The target is a cytosolic protein from Bacillaceae, or possibly one domain of it. Its binding site is a face of β-strands with a hydrophobic middle (including Phe70, Val72, Val76 and Ile88), bordered by acidic residues, loops and an N-terminal helix.

Target sequence: MGLLTRFNRICETSDKNKLPELRTHYYKANSAKAFAAVEEVLRSIPNCRIVNISKEHGEVSAELPSPHSFLVVTIVAVQPNETAVDFIISSERTSLTGMFPSLKKQAVALYQELDQKLPYLSKGKP

The starting design is a 77-residue minibinder that lays two helices across this site: SLFLLEFYARQLANFADAFREQGINPEQDPEFQAVRAELAELVGGRIEKMAEREREYERRLRRLRGEPPSEDDEDDQ

Structure prediction before any mutation:
Amino acid sequence: MGLLTRFNRICETSDKNKLPELRTHYYKANSAKAFAAVEEVLRSIPNCRIVNISKEHGEVSAELPSPHSFLVVTIVAVQPNETAVDFIISSERTSLTGMFPSLKKQAVALYQELDQKLPYLSKGKP
Amino acid sequence: SLFLLEFYARQLANFADAFREQGINPEQDPEFQAVRAELAELVGGRIEKMAEREREYERRLRRLRGEPPSEDDEDDQ
Repeated sequence: MGLLTRFNRICETSDKNKLPELRTHYYKANSAKAFAAVEEVLRSIPNCRIVNISKEHGEVSAELPSPHSFLVVTIVAVQPNETAVDFIISSERTSLTGMFPSLKKQAVALYQELDQKLPYLSKGKP
Repeated sequence: SLFLLEFYARQLANFADAFREQGINPEQDPEFQAVRAELAELVGGRIEKMAEREREYERRLRRLRGEPPSEDDEDDQ
């Protein structure tokens, strides 16, 4: 991630993310419940546009406002009642650099909303 | 995964536009070619992570074959 980190245009969550607030959230819910909660959160954001939905592949894509960004949510069951939700967000603005703090805030806010709708279990897997 | 590939295509186009605004032709610039490779690696890695989680889940279900799933979920029945 050397050059992509330098440009700061992409924020992703992951199990072993260096930033604890960007570590993958796991919820005590099946994938259908987690998927429904993700849709509800996205539809509640003013000026968020859901671009595509695939329940079969556990993916949702959307455009977020403030800043204008493209989001892909991945929703993957790891046990019958345990589901991982991840985000990857990129700037849609023409500026080459300087967006990461805003993208991070978007990811954290999405997790904060999801945590209110689903039983939060853990973040990251050791 | 169609949506992660769409992510790749969008970001590649956005980076190309950003390079052009700096006066750089991305098609002939080694730094842009490195960005393209890193984007492909990022997207490919995420697709692979999803697939690995799915394979792990299927393995866990096979190990639990014959045992009832949790009853605290509407999908368990």

All structures and binding effects here come from computer modelling, not from experiment. Each variant swaps residues in the incumbent, the best binder design so far, and is compared with it.

## Position 10

What does Arg10Phe do in helix 1, where the arginine forms salt bridges with target Glu63 and Glu92, rests on Phe70 and lies near the like-charged Arg49?

The variant ranks far worse and is dropped. Phenylalanine still meets target Phe70, but the salt bridges vanish, and binder Glu6 and Phe7 lose touch with that ring. This acidic edge probably needs a polar partner.

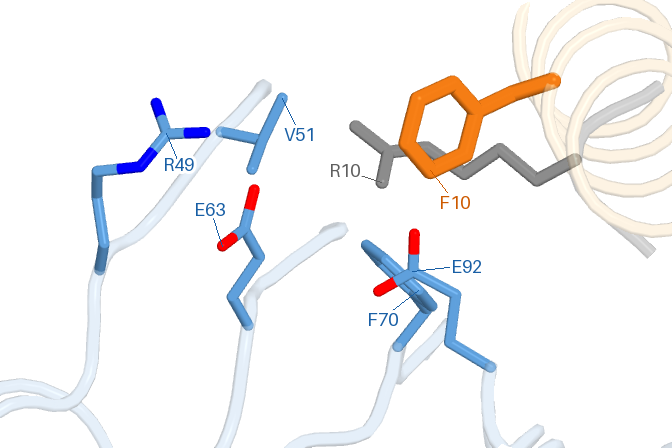
Arg10Phe, with the old side chain in gray, the new one in orange, and target residues including Glu63, Phe70 and Glu92 in blue. Each close-up shows one of several predicted models, with close polar atoms joined by dashes; the description keeps to bonds found in a majority of the models.

## Position 3

Binder Phe3 spreads over target Asn52 to Ser54, Glu59 to Ser61, and Val72. How does Phe3Leu fare?

It is predicted to strengthen binding and becomes the incumbent. Leucine covers less of the patch, but its backbone hydrogen-bonds to target Glu59. Binder Leu4 now reaches target Thr74, and binder Glu6 bonds to target Asn52. The smaller side chain may let the start of helix 1 settle against the strands.

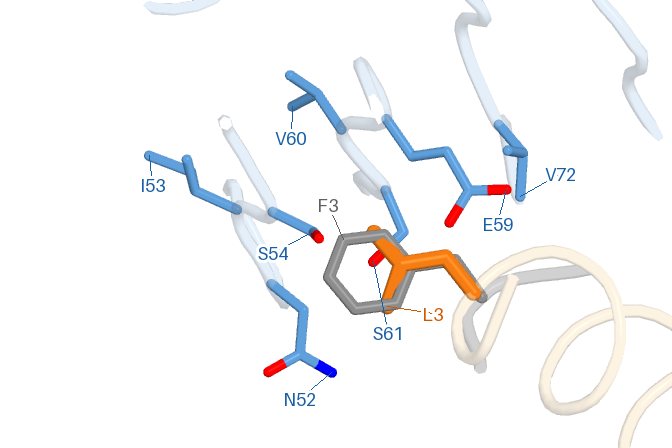
Phe3Leu beside target Asn52, Ser54, Glu59 and Val60.

## Positions 14 and 39

What follows from Asn14Leu/Leu39Tyr, given that Asn14 hydrogen-bonds to target Glu92 and Leu39, in helix 2, touches target Leu4?

The ranking hardly moves, and the incumbent stays. Leu14 leans on target Glu92 without the bond, while Tyr39 adds contact with target Ile10 and a hydrogen bond to Ser90. The swaps may offset each other, or each may matter little.

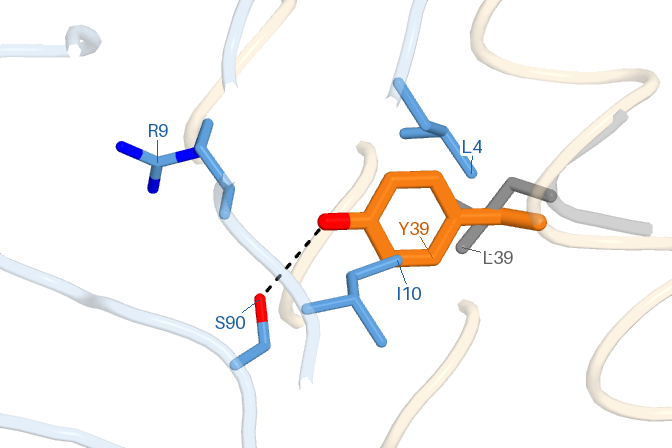
Leu39Tyr with target Leu4, Ile10 and Ser90.

## Position 21

Binder Glu21, in helix 1, hydrogen-bonds to Thr94 in a target loop. What happens when Glu21Gln removes its charge?

Predicted binding is about the same, so the swap is left behind. Glutamine also bonds to target Thr94, which suggests that the charge is dispensable.

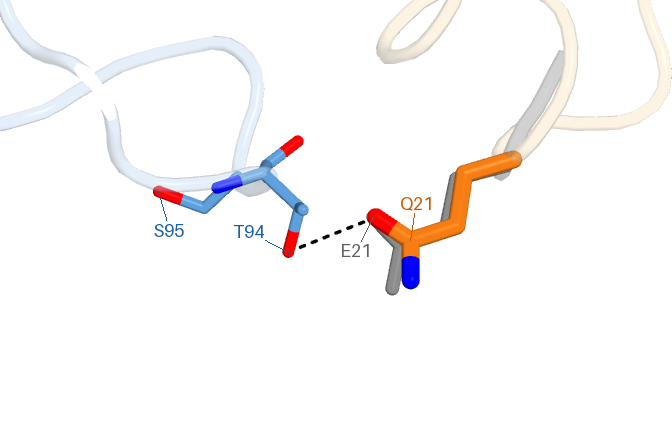
Glu21Gln near target Thr94 and Ser95.

## Position 60

Late in helix 2, Arg60 lies against target Gln79. Where does Arg60Ala rank?

It scores above the incumbent and replaces it. Alanine keeps the contact, and binder Glu56 now meets target Val78, although binder Phe15 leaves target Leu96. A short side chain that favors helices may fit here at less cost than a long, flexible one.

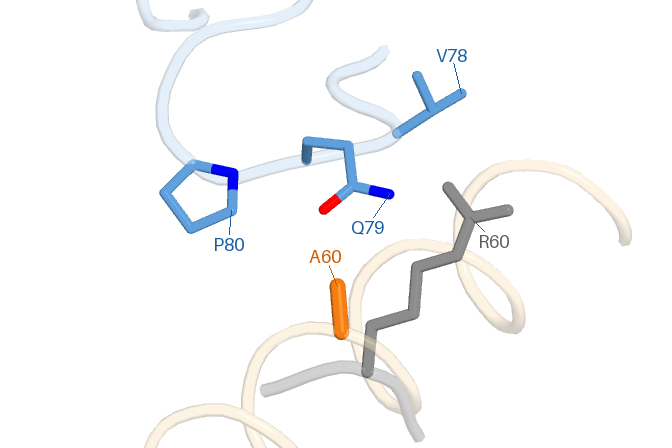
Arg60Ala beside target Val78, Gln79 and Pro80.

## Positions 42 and 53

In helix 2, Leu42 nestles among target Leu4, Ile10 and Ile88. Binder Arg53 forms salt bridges with target Asp15 and Asp86, hydrogen-bonds to Thr24 and Tyr26, and lies over Val76, Val78 and Ala84. What comes of Leu42Glu/Arg53Tyr?

The result is a large predicted loss, and the pair is discarded. Glu42 gives up the target isoleucines and brings its negative charge close to target Glu12. Tyr53 keeps the hydrophobic contacts and hydrogen-bonds to target Asp15 and Tyr26, but cannot form salt bridges. Either swap, or both, could be responsible.

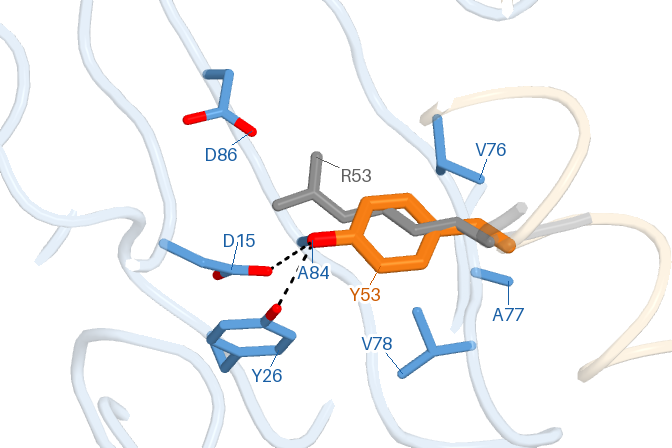
Arg53Tyr among target Asp15, Tyr26, Val76 and Asp86.

## Positions 11 and 46

Binder Gln11 hydrogen-bonds to target Ser90 and Glu92. Binder Arg46 pairs with target Glu12 and Asp86, bonds to the Thr13 backbone and touches Ile88. How does Gln11Thr/Arg46Lys compare?

It ranks better, and both swaps carry forward. Thr11 loses the bond to target Glu92 but keeps the one to Ser90 and adds contact with Ile10. Lys46 retains the arginine's partners except target Asp86. Threonine's methyl and hydroxyl may suit this partly hydrophobic spot, though neither swap is tested alone.

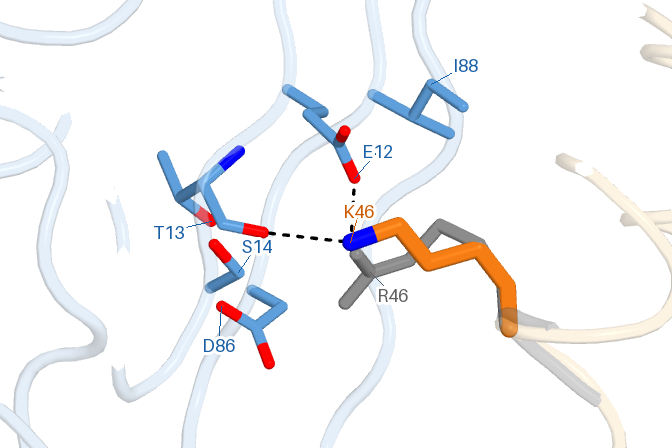
Arg46Lys with target Glu12, Thr13, Asp86 and Ile88.

## Position 60 again

Does Ala60Ser matter, adding a hydroxyl where the alanine touches target Gln79?

The variant is about level with the incumbent, so alanine remains. Serine makes the same contact, consistent with small size being what counts here.

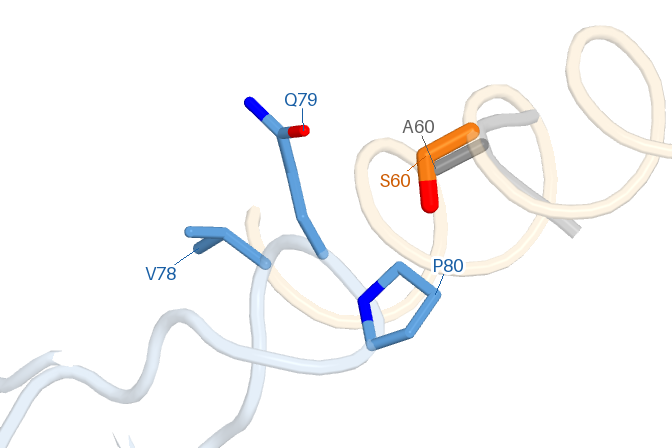
Ala60Ser next to target Val78, Gln79 and Pro80.

## Position 18

Ala18 of helix 1 sits against target Leu96. What if Ala18Gly takes away its methyl group?

There is little predicted change, and the swap is not kept. Glycine only grazes target Thr94 and Leu96, but binder Phe15 regains contact with that leucine, perhaps compensating.

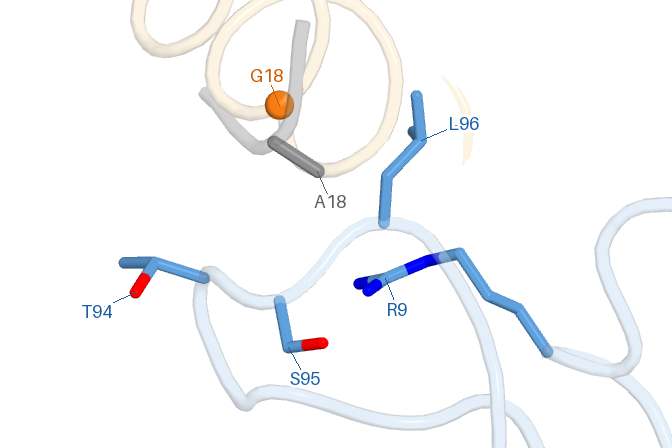
Ala18Gly near target Thr94, Ser95 and Leu96.

## Position 15

How does Phe15Tyr turn out, at a ring that lies against target Leu4, Phe7 and Arg9?

It scores much like the incumbent, which stays. Tyrosine touches the same residues, so the shared aromatic ring probably does the work.

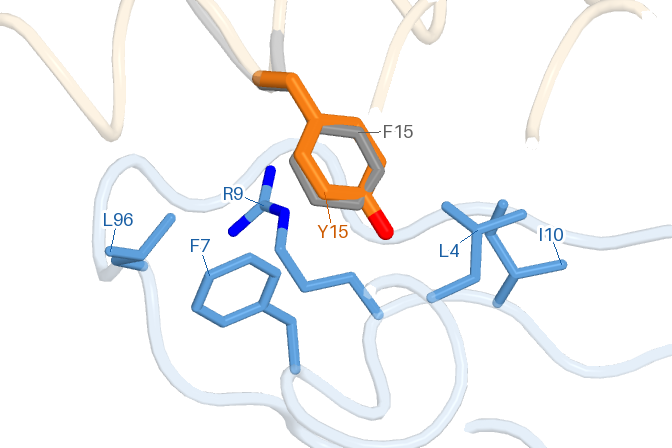
Phe15Tyr against target Leu4, Phe7 and Arg9.

## Position 21 again

In the incumbent, Glu21 only brushes target Thr94. What is the effect of Glu21Tyr?

The ranking is essentially unchanged, and glutamate stays. The ring makes fuller contact with target Thr94, but covering this loop residue seems to be worth little.

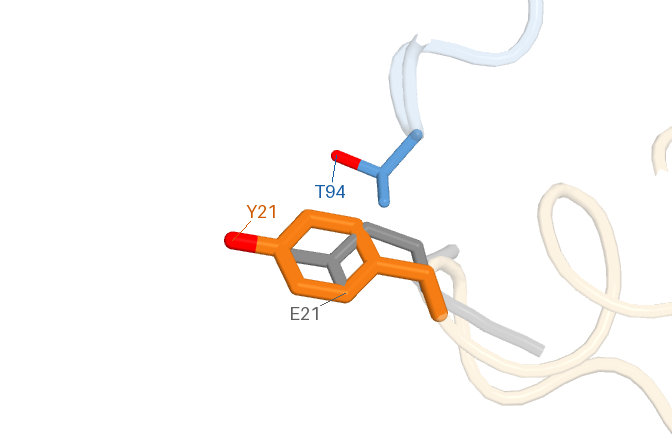
Glu21Tyr beside target Thr94.

## Positions 34 and 56

Along helix 2, Ala34 scarcely reaches target Leu3, and Glu56 rests on target Val78. Where does Ala34Gln/Glu56Gln land?

It lands about even with the incumbent and is set aside. Gln34 now lies against target Leu3 and Gln56 holds on to target Val78, while binder Glu31 loses contact with target Phe7. These look like minor exchanges at the rim.

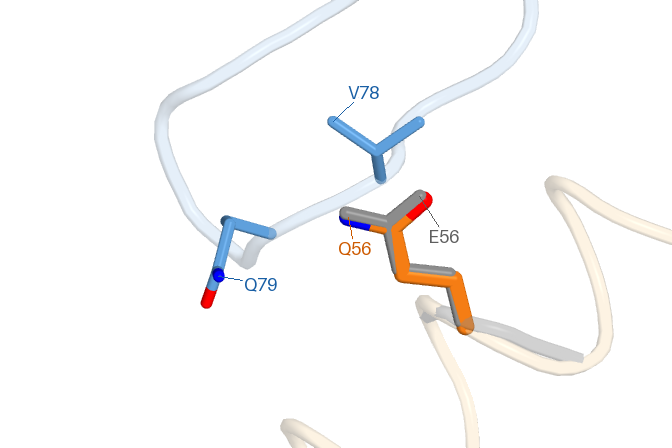
Glu56Gln with target Val78 and Gln79.

## Positions 49 and 75

Binder Lys49 forms a salt bridge with target Asp15, whereas Asp75, in the binder's tail, has no lasting contact. What does Lys49Gln/Asp75Glu change?

Predicted binding barely shifts, and neither swap is adopted. Gln49 loses the salt bridge, and Glu75 stays free of the target. That bridge may be expendable because binder Arg53 also pairs with target Asp15.

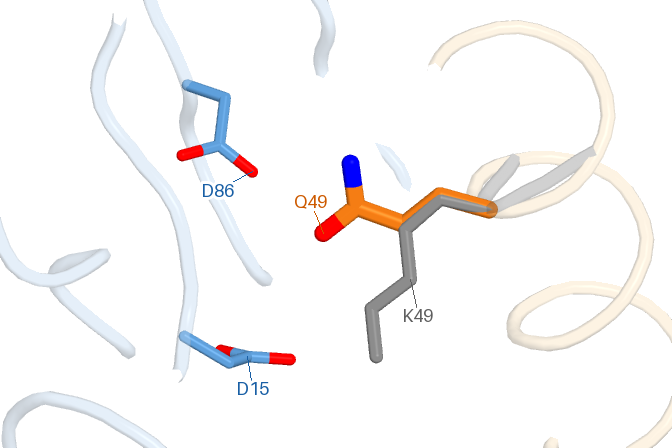
Lys49Gln near target Asp15 and Asp86.

## Positions 4 and 52

What about Leu4Tyr/Glu52Gln, where binder Leu4 covers target Val72 and Thr74, and binder Glu52 has no consistent target partner?

The variant ranks about the same, leaving the incumbent in place. Tyr4 adds contact with target Ile88 and a hydrogen bond to Thr74, while binder Gln52 remains unengaged. The contacts do not explain why these additions bring no predicted gain.

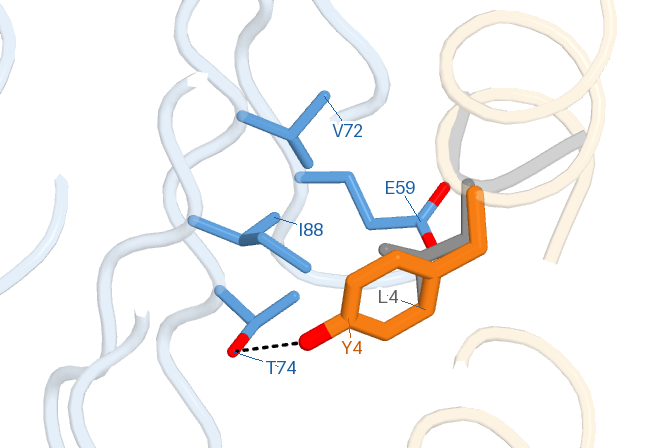
Leu4Tyr over target Val72, Thr74 and Ile88.

## Position 10 again

Binder Arg10 still bridges target Glu63 and Glu92 while lying on Phe70. How does Arg10His fare?

It roughly ties, and arginine is retained. Histidine touches target Phe70, hydrogen-bonds to Glu92 and removes the like-charge pairing with Arg49. Set beside the phenylalanine result, this suggests that a polar bond can stand in for the salt bridges.

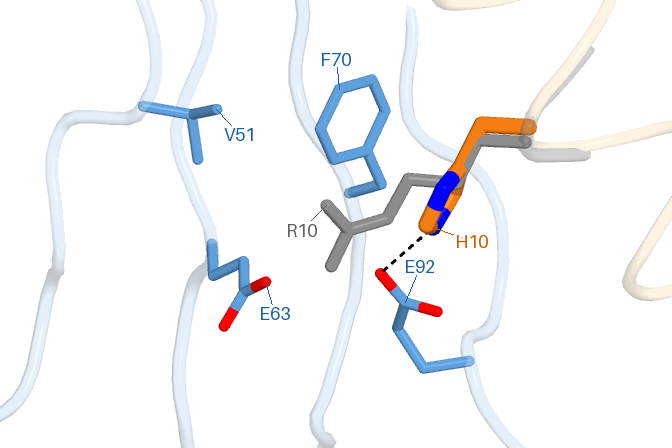
Arg10His among target Glu63, Phe70 and Glu92.

## Positions 3 and 57

Binder Leu3 contacts target Asn52, Ser54, Glu59 and Val60, while binder Tyr57 spans target Ala77 to Pro80. What results from Leu3Tyr/Tyr57Val?

The pair is predicted to weaken binding greatly and is rejected. Tyr3 sits much as the original phenylalanine does, though it keeps the backbone bond to target Glu59. Val57 falls short of target Gln79 and Pro80, and binder Glu56 and Ala60 lose their contacts too. Renewed bulk at position 3 and a loosened end of helix 2 are both plausible causes.

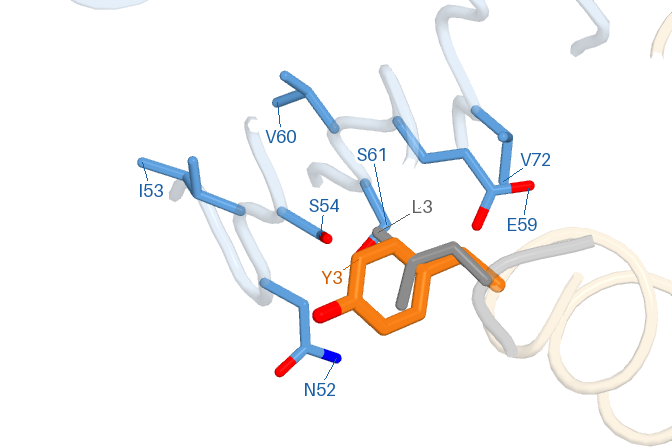
Leu3Tyr beside target Asn52, Ile53, Ser54, Glu59 and Val72.

## Position 56

What happens when Glu56Ser shortens the side chain resting on target Val78?

The predicted effect is negligible, and the incumbent holds. Serine hardly reaches the valine, but the backbone of binder Tyr57 gains a hydrogen bond to that of target Val78, possibly making up the difference.

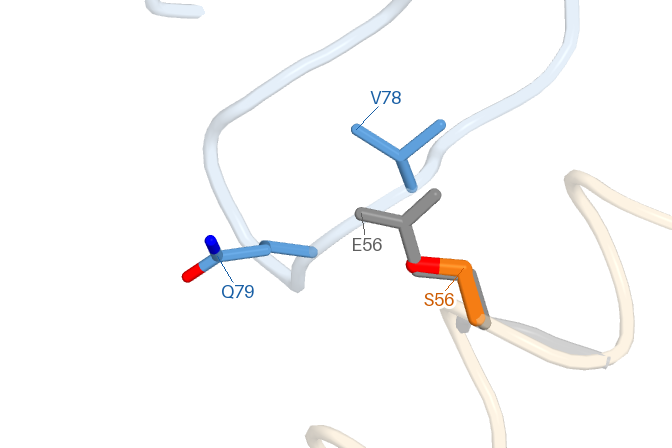
Glu56Ser near target Val78 and Gln79.

## Positions 1 and 56

The binder's N-terminal Ser1 hydrogen-bonds to target Glu59, and its Glu56 still meets target Val78. How does Ser1Thr/Glu56Arg rank?

It comes out about equal and is not carried forward. Thr1 loses the bond, while binder Leu2 picks up target His57 and Glu59. Arg56 also lies on target Val78, so charge at position 56 appears unimportant.

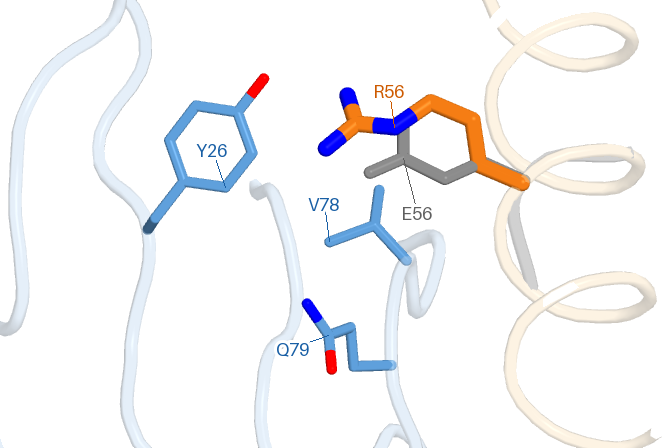
Glu56Arg with target Tyr26, Val78 and Gln79.

## Which design ranks best?

The best design carries Phe3Leu/Gln11Thr/Arg46Lys/Arg60Ala. It scores far above the start, and its interface is predicted with confidence.

Final sequence: SLLLLEFYARTLANFADAFREQGINPEQDPEFQAVRAELAELVGGKIEKMAEREREYERALRRLRGEPPSEDDEDDQ

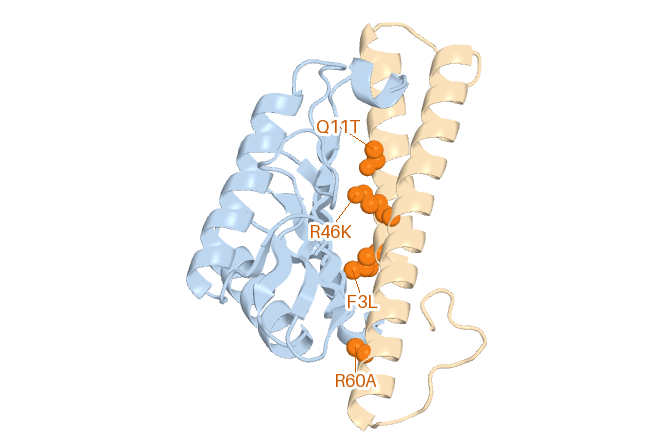
The final complex, with the target in pale blue, the binder in pale orange, and the side chains that differ from the start as orange spheres.

## What does this target want from a binder?

The predictions favor hydrophobic side chains over the middle of the strands and polar or basic ones at their acidic borders. On helix 1, that means leucine rather than phenylalanine at position 3, and at position 10 a residue such as arginine or histidine that touches target Phe70 while bonding to Glu92. Position 15 accepts phenylalanine or tyrosine. Binder Thr11 and Lys46 are favored as a pair.

On helix 2, the predictions favor keeping Leu42 in its hydrophobic patch, Arg53 between target Asp15 and Asp86, and binder Tyr57 along target Ala77 to Pro80, although the evidence for each comes from paired swaps. Position 60 does better small, as alanine or serine. Binder Phe7 and Met50 also cover the strands, and binder Phe19, Glu31, Val35 and Glu38 meet the target's N-terminal helix, but none of these is varied.

Binder positions 18, 21, 34, 49 and 56 tolerate the swaps tried, and added contact alone does not ensure a predicted gain. The predictions argue against a purely hydrophobic ring at position 10. Less certainly, they also disfavor an acid near target Glu12, loss of the positive charge at position 53, a bulky ring at position 3 and a short side chain at position 57.